Engineer: The target, an archaeal DUF424 family protein, offers a site where leucine, tryptophan and methionine side chains lie beside polar loop backbone. How does a binder cover the greasy parts while satisfying the polar ones?

The target sequence is: MVIVGDDMVAKVRVNMFPCENKTEIEVVSNSDGDFIITVVSSCAKAKKFIEGLNPLSLTDLSNKSESKIFKKFIESDMSANCLVLSGVLTAGWVEAGMIARSMAKKGVPLSIEFIE

The starting minibinder is: SKELRQVKEYIEAVLLNDLSRPSIADTFEKMARISAGDPEINSLLREGERRFENGAPISSAKATLRAILEKLNQ

Modelled complex:
């Protein structure tokens, strides 16, 4: 797994199939304790989904029923199975400490694999 | 206060999700630091942290956090 950018930022890459779009998501805390997303994506839908989400609270990352991330995903034109939602949450979880940085450094992908 | 509101948010993050033991331990440490200005809440969080580091099961840690959340909501 390749970590792009600075030393140990909370950054993930989502590789979708079959569309083959790639989305890189970085989350950084600001001085107010909020979480700020930046995105680079080959997918216009993913960029549109992420635009306007900032700033995120810990509640947005952790409580599905009150999360503006989930509300916007439901209202969006994103494919129901698109992993970009999980990418935003996962990068946010690393920054928030909900995934330990020592575990994130291992570079093990979260994955859905076609079998048989 | 802003600090205790942040503590509530971290407690809820642990209760609503499946976090690993290292992540729960880090969350206890963060909450204990954030709550330094509230001796009652801080001491409850520090005791919970100590028990968890000494091997208390995740279910026990969650029960402790629910009790603290109830106190914070009073």

Analyst: All structures and binding outcomes here are computed predictions, with nothing measured in a laboratory. Initially, the binder's first helix lies against target Leu58, the following loop covers target Trp93 and Met98, and its second helix hydrogen-bonds to the backbone of target Ala96, Met98 and Ala100. Each design is compared with the parent sequence, the best so far.

Engineer: What does K2Y/N17F do?

Analyst: It comes out far behind in the prediction. Binder Lys2 in the first helix only grazes target Asp32, whereas loop residue Asn17 hydrogen-bonds to target Ser62's backbone and rests against Trp93 and Met98. The variant cannot be placed reliably. Phenylalanine cannot supply a side-chain hydrogen bond, a plausible cause, though neither substitution is isolated.

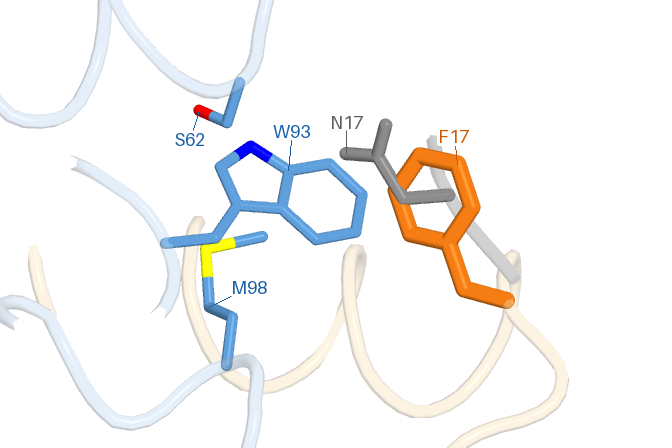
N17F is shown beside target Ser62, Trp93 and Met98, with the old side chain gray, the new one orange and target residues blue. Throughout, dashed lines are the polar contacts of just the one model drawn; the discussion ignores those that don't recur across predictions.

Engineer: And Y10E, in the first helix?

Analyst: That is expected to be a much weaker binder. Binder Tyr10 lies against target Leu58, and with glutamate no dependable pose emerges. A charged carboxylate probably makes a poor replacement for an aromatic ring beside leucine.

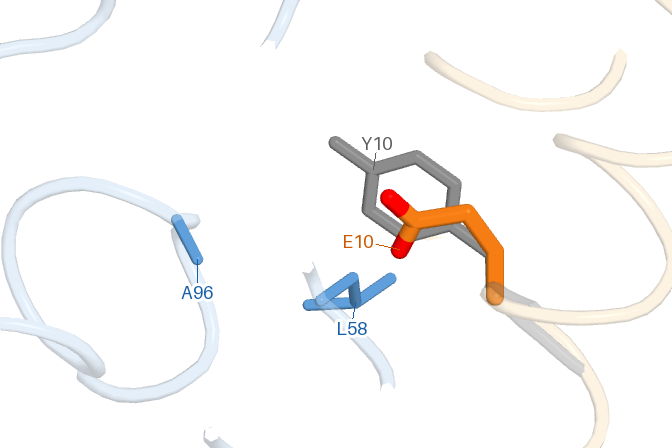
Y10E is overlaid on the parent's pose near target Leu58 and Ala96.

Engineer: How about E9M/L16A/K30E?

Analyst: It is far inferior by the score. Binder Met9 still meets target Leu58, but Ala16 merely brushes target Ser62, where leucine leaned on Asn63. Binder Glu30 loses lysine's hydrogen bond to target Ala96, and binder Leu19 leaves target Trp93. Any of these losses could contribute.

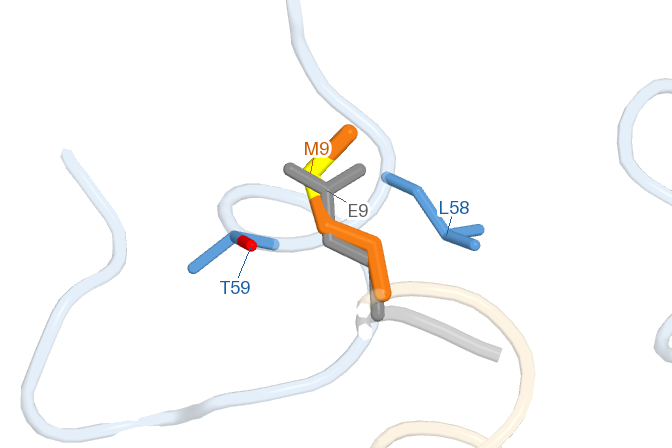
E9M appears with target Leu58 and Thr59.

Engineer: What happens with L16I/L19F?

Analyst: The prediction puts it far behind. Binder residue 16 still touches target Asn63, and residue 19 still covers target Trp93 and Met98. However, binder Ala13, Asn17 and Ser23 all lose their packing against that methionine, suggesting that the new shapes disturb their neighbours' fit.

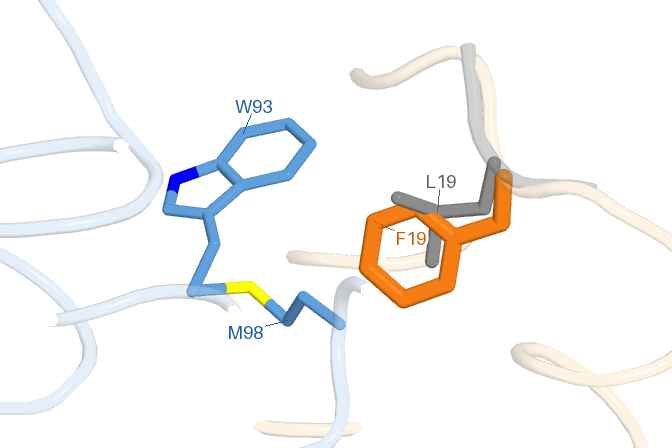
L19F is drawn with target Trp93 and Met98.

Engineer: And E9Q/D26L?

Analyst: It is about level by the score, so the parent sequence stays. Binder Gln9 touches target Leu58 as glutamate did. In the second helix, Leu26 settles against target Ala100, which aspartate only grazed, without evident benefit.

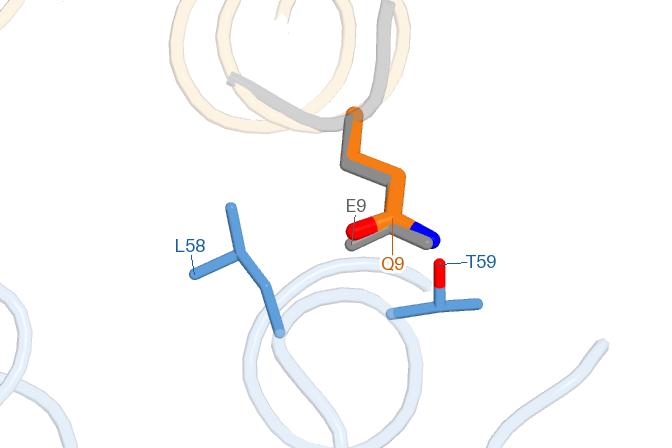
E9Q is shown near target Leu58 and Thr59.

Engineer: What about S23N/K30R, both in the second helix?

Analyst: This design is expected to be a weaker binder. Binder Asn23 keeps serine's hydrogen bonds to target Met98 and Ala100 and adds contact with Ile99, while binder Arg30 keeps the bond to target Ala96. Binder Asn17 slips off target Met98, but the contacts offer no clear explanation.

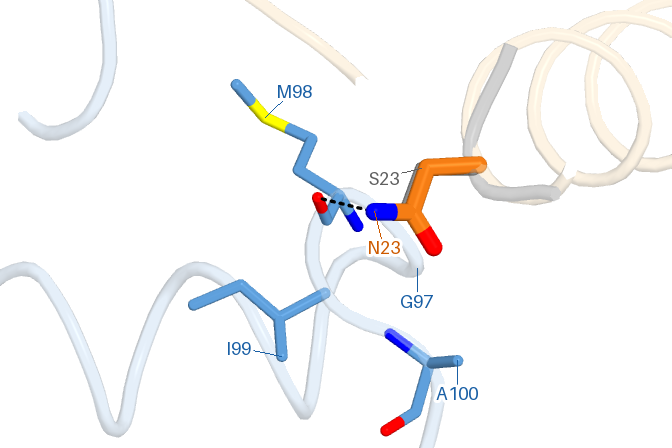
S23N appears beside target Gly97, Met98, Ile99 and Ala100.

Engineer: How does P22V fare?

Analyst: It comes out ahead in the prediction and becomes the parent sequence. Binder Pro22, early in the second helix, hardly reaches target Ala100, whereas valine rests against it. A small branched hydrocarbon plausibly suits alanine's methyl group.

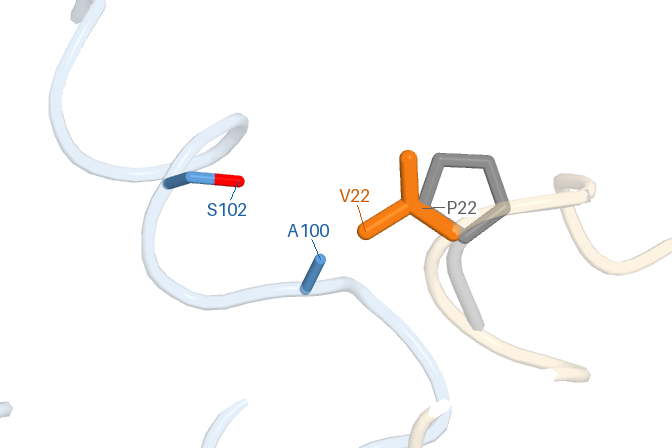
P22V is drawn with target Ala100 and Ser102.

Engineer: And Q6R/D26S?

Analyst: Predicted binding is essentially unchanged, and neither substitution is kept. In the first helix, Gln6 skims target Asp32 and Gly33, while arginine finds no lasting partner. Binder residue 26 has none here as either aspartate or serine.

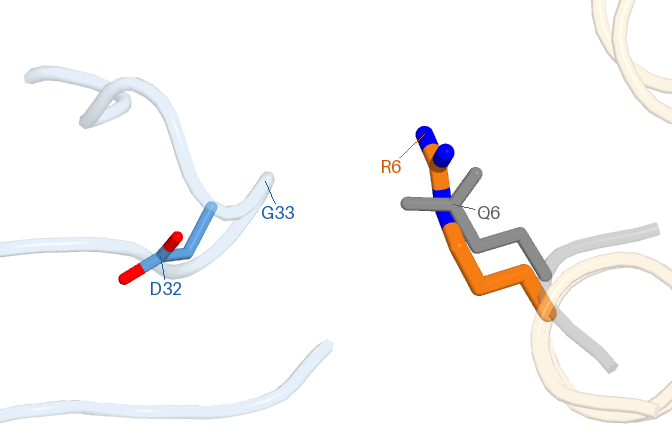
Q6R is shown with target Asp32 and Gly33.

Engineer: What does L16F/N17D/L19M give?

Analyst: A design far inferior by the score. In the parent, these residues engage target Asn63, Ser62, Trp93 and Met98, but the variant has no trustworthy pose. Aspartate lacks asparagine's hydrogen-bond donor, which may matter at target Ser62, though the three effects cannot be separated.

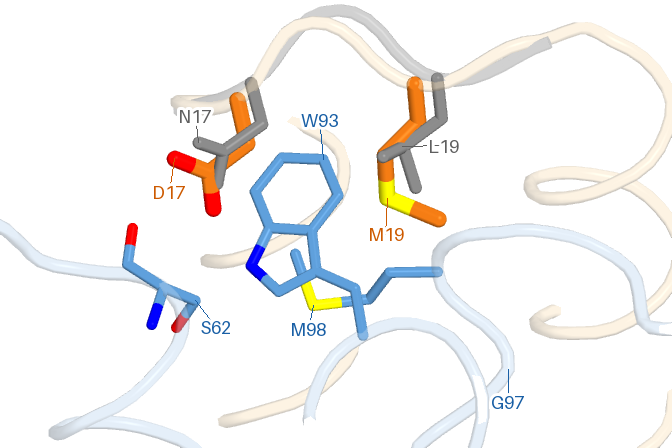
N17D/L19M is overlaid on the parent's pose near target Ser62, Trp93, Gly97 and Met98.

Engineer: How about K2E/Q6V?

Analyst: It falls behind in the prediction. Both positions lose their faint contacts around target Asp32, and binder Ala13 separates from target Leu58. Replacing a positive charge with a negative one near that aspartate may be unfavorable.

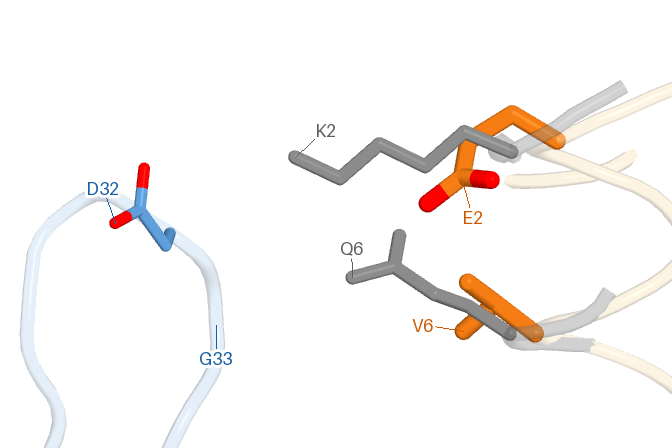
K2E/Q6V appears with target Asp32 and Gly33.

Engineer: And L19M/T27L?

Analyst: This is expected to be a stronger binder, and both substitutions enter the parent sequence. Binder Met19 keeps leucine's contact with target Met98, though not Trp93. In the second helix, Leu27 reaches target Gly97, where threonine had no stable partner. Either methionine's flexibility or the added contact could be responsible.

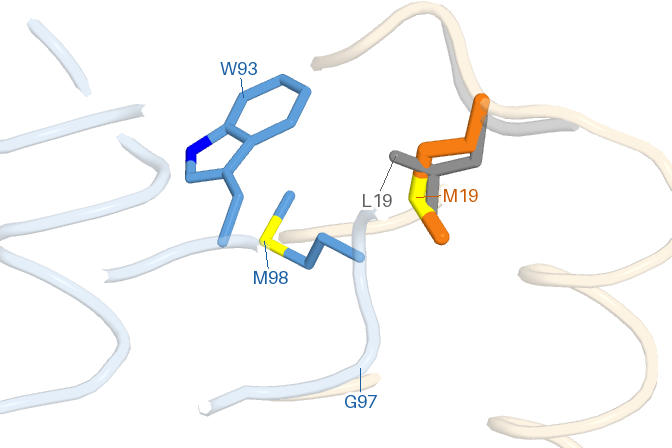
L19M is drawn beside target Trp93, Gly97 and Met98.

Engineer: What happens with S23D/K30R?

Analyst: It comes out far behind in the prediction. Binder Asp23 touches target Met98, Ile99 and Ala100, trading serine's backbone bond at Met98 for one at Ala100. Binder Arg30 bonds to target Ala96, which lysine only grazes in this parent, and binder Val22 loses target Ala100. Burying a carboxylate against this loop may cost more than the contacts return.

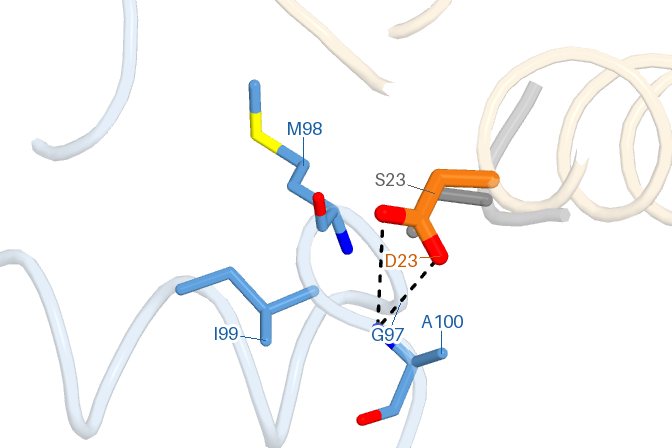
S23D is shown with target Gly97, Met98, Ile99 and Ala100.

Engineer: What about S23N/D26S/L27T?

Analyst: It is superior by the score and becomes the parent sequence. Binder Asn23 lies against target Met98 and Ile99, bonding to Ala100's backbone where serine bonded to Met98's. Binder residue 26, previously unengaged, now bonds to target Gly97's backbone and touches Ala100, while the restored Thr27 only skims target Gly97 and Met98.

Elsewhere, binder Lys2 gains a salt bridge with target Asp32, and binder Tyr10 gains packing and a backbone hydrogen bond at target Ala96. Binder Asn17 and Val22 lose target Met98 and Ala100, respectively. Since S23N and D26S each appear earlier without a gain, their value probably depends on the surrounding sequence.

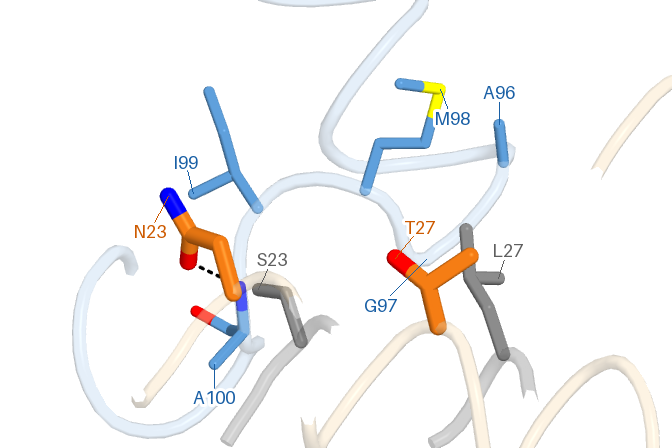
S23N/L27T appears beside target Ala96 through Ala100.

Engineer: What does K30R do alone?

Analyst: The prediction is about even, so lysine stays. Binder Arg30 hydrogen-bonds to the backbone of target Glu95 and Ala96, which lysine hardly reaches. It also approaches target Arg101, whose like charge might offset some benefit.

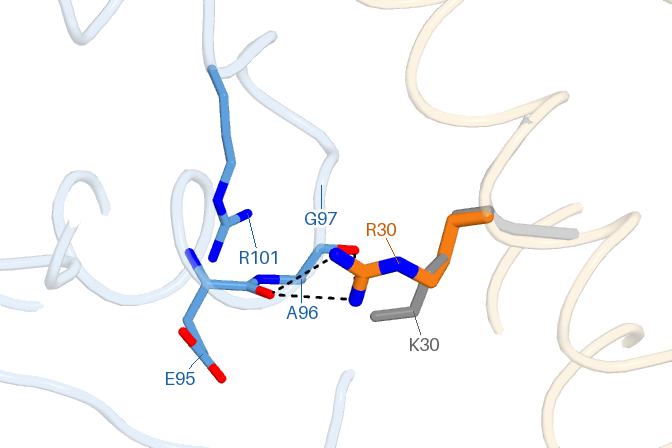
K30R is drawn with target Glu95, Ala96, Gly97 and Arg101.

Engineer: And K30R/E53K?

Analyst: It roughly ties by the score and is not kept. Binder Arg30 makes those same bonds and rests on target Ala96, while residue 53, in the third helix, has no lasting target contact either way. Arginine's extra bonds apparently add little.

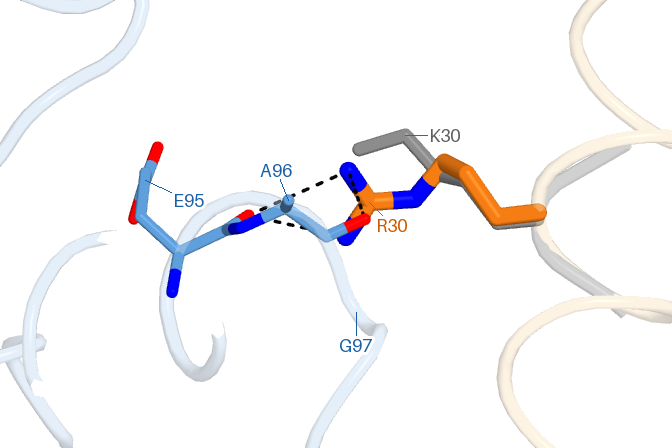
K30R is shown near target Glu95, Ala96 and Gly97.

Engineer: How does E9W/M19Y/T27S fare?

Analyst: It is expected to be a much weaker binder. In the parent, Glu9 meets target Leu58, Met19 covers target Trp93 and Met98, and Thr27 skims the target loop. The variant has no reliable placement. The larger rings may crowd the interface, but no single substitution can be blamed.

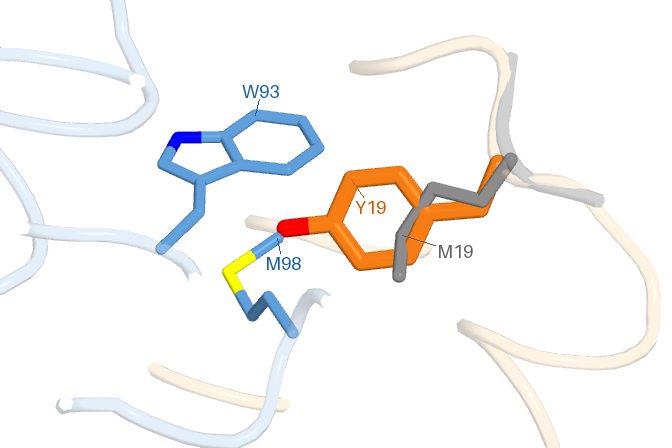
M19Y is overlaid on the parent's pose beside target Trp93 and Met98.

Engineer: Which design is best overall?

Analyst: The one carrying L19M/P22V/S23N/D26S, which comes out far ahead of the start in the prediction and has a confidently modelled interface.

Its sequence is: SKELRQVKEYIEAVLLNDMSRVNIASTFEKMARISAGDPEINSLLREGERRFENGAPISSAKATLRAILEKLNQ

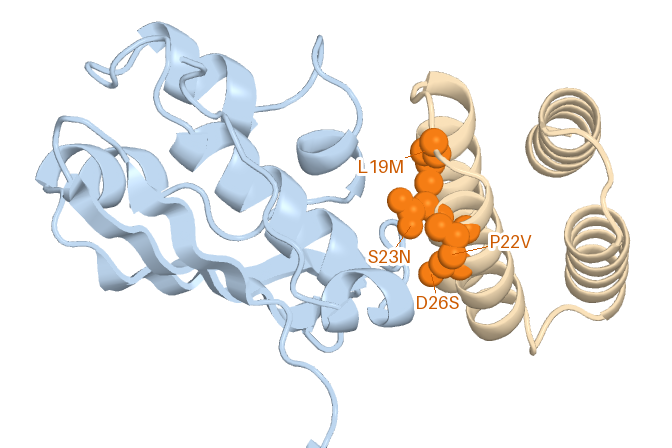
The final complex shows the target in pale blue, the binder in pale orange and side chains differing from the start as orange spheres.

Engineer: So what does this target want from a binder?

Analyst: The predictions favor nonpolar cover for target Leu58, Trp93 and Met98, supplied by the binder's aromatic Tyr10, small Ala13 and flexible Met19. Around these, binder Glu9 also touches target Leu58, Leu16 meets target Asn63, and Val22 now rests on target Met103. They favor neutral polar side chains facing backbone, with binder Asn17, Asn23 and Ser26 bonding to target Ser62, Ala100 and Gly97, respectively. A positive Lys2 complements target Asp32.

They disfavor glutamate at binder position 10. Less certainly, because the substitutions come in groups, they argue against replacing Asn17 or Leu16, aromatic rings at position 19, and acidic residues at positions 2, 23 and 30. An added contact alone does not ensure stronger predicted binding.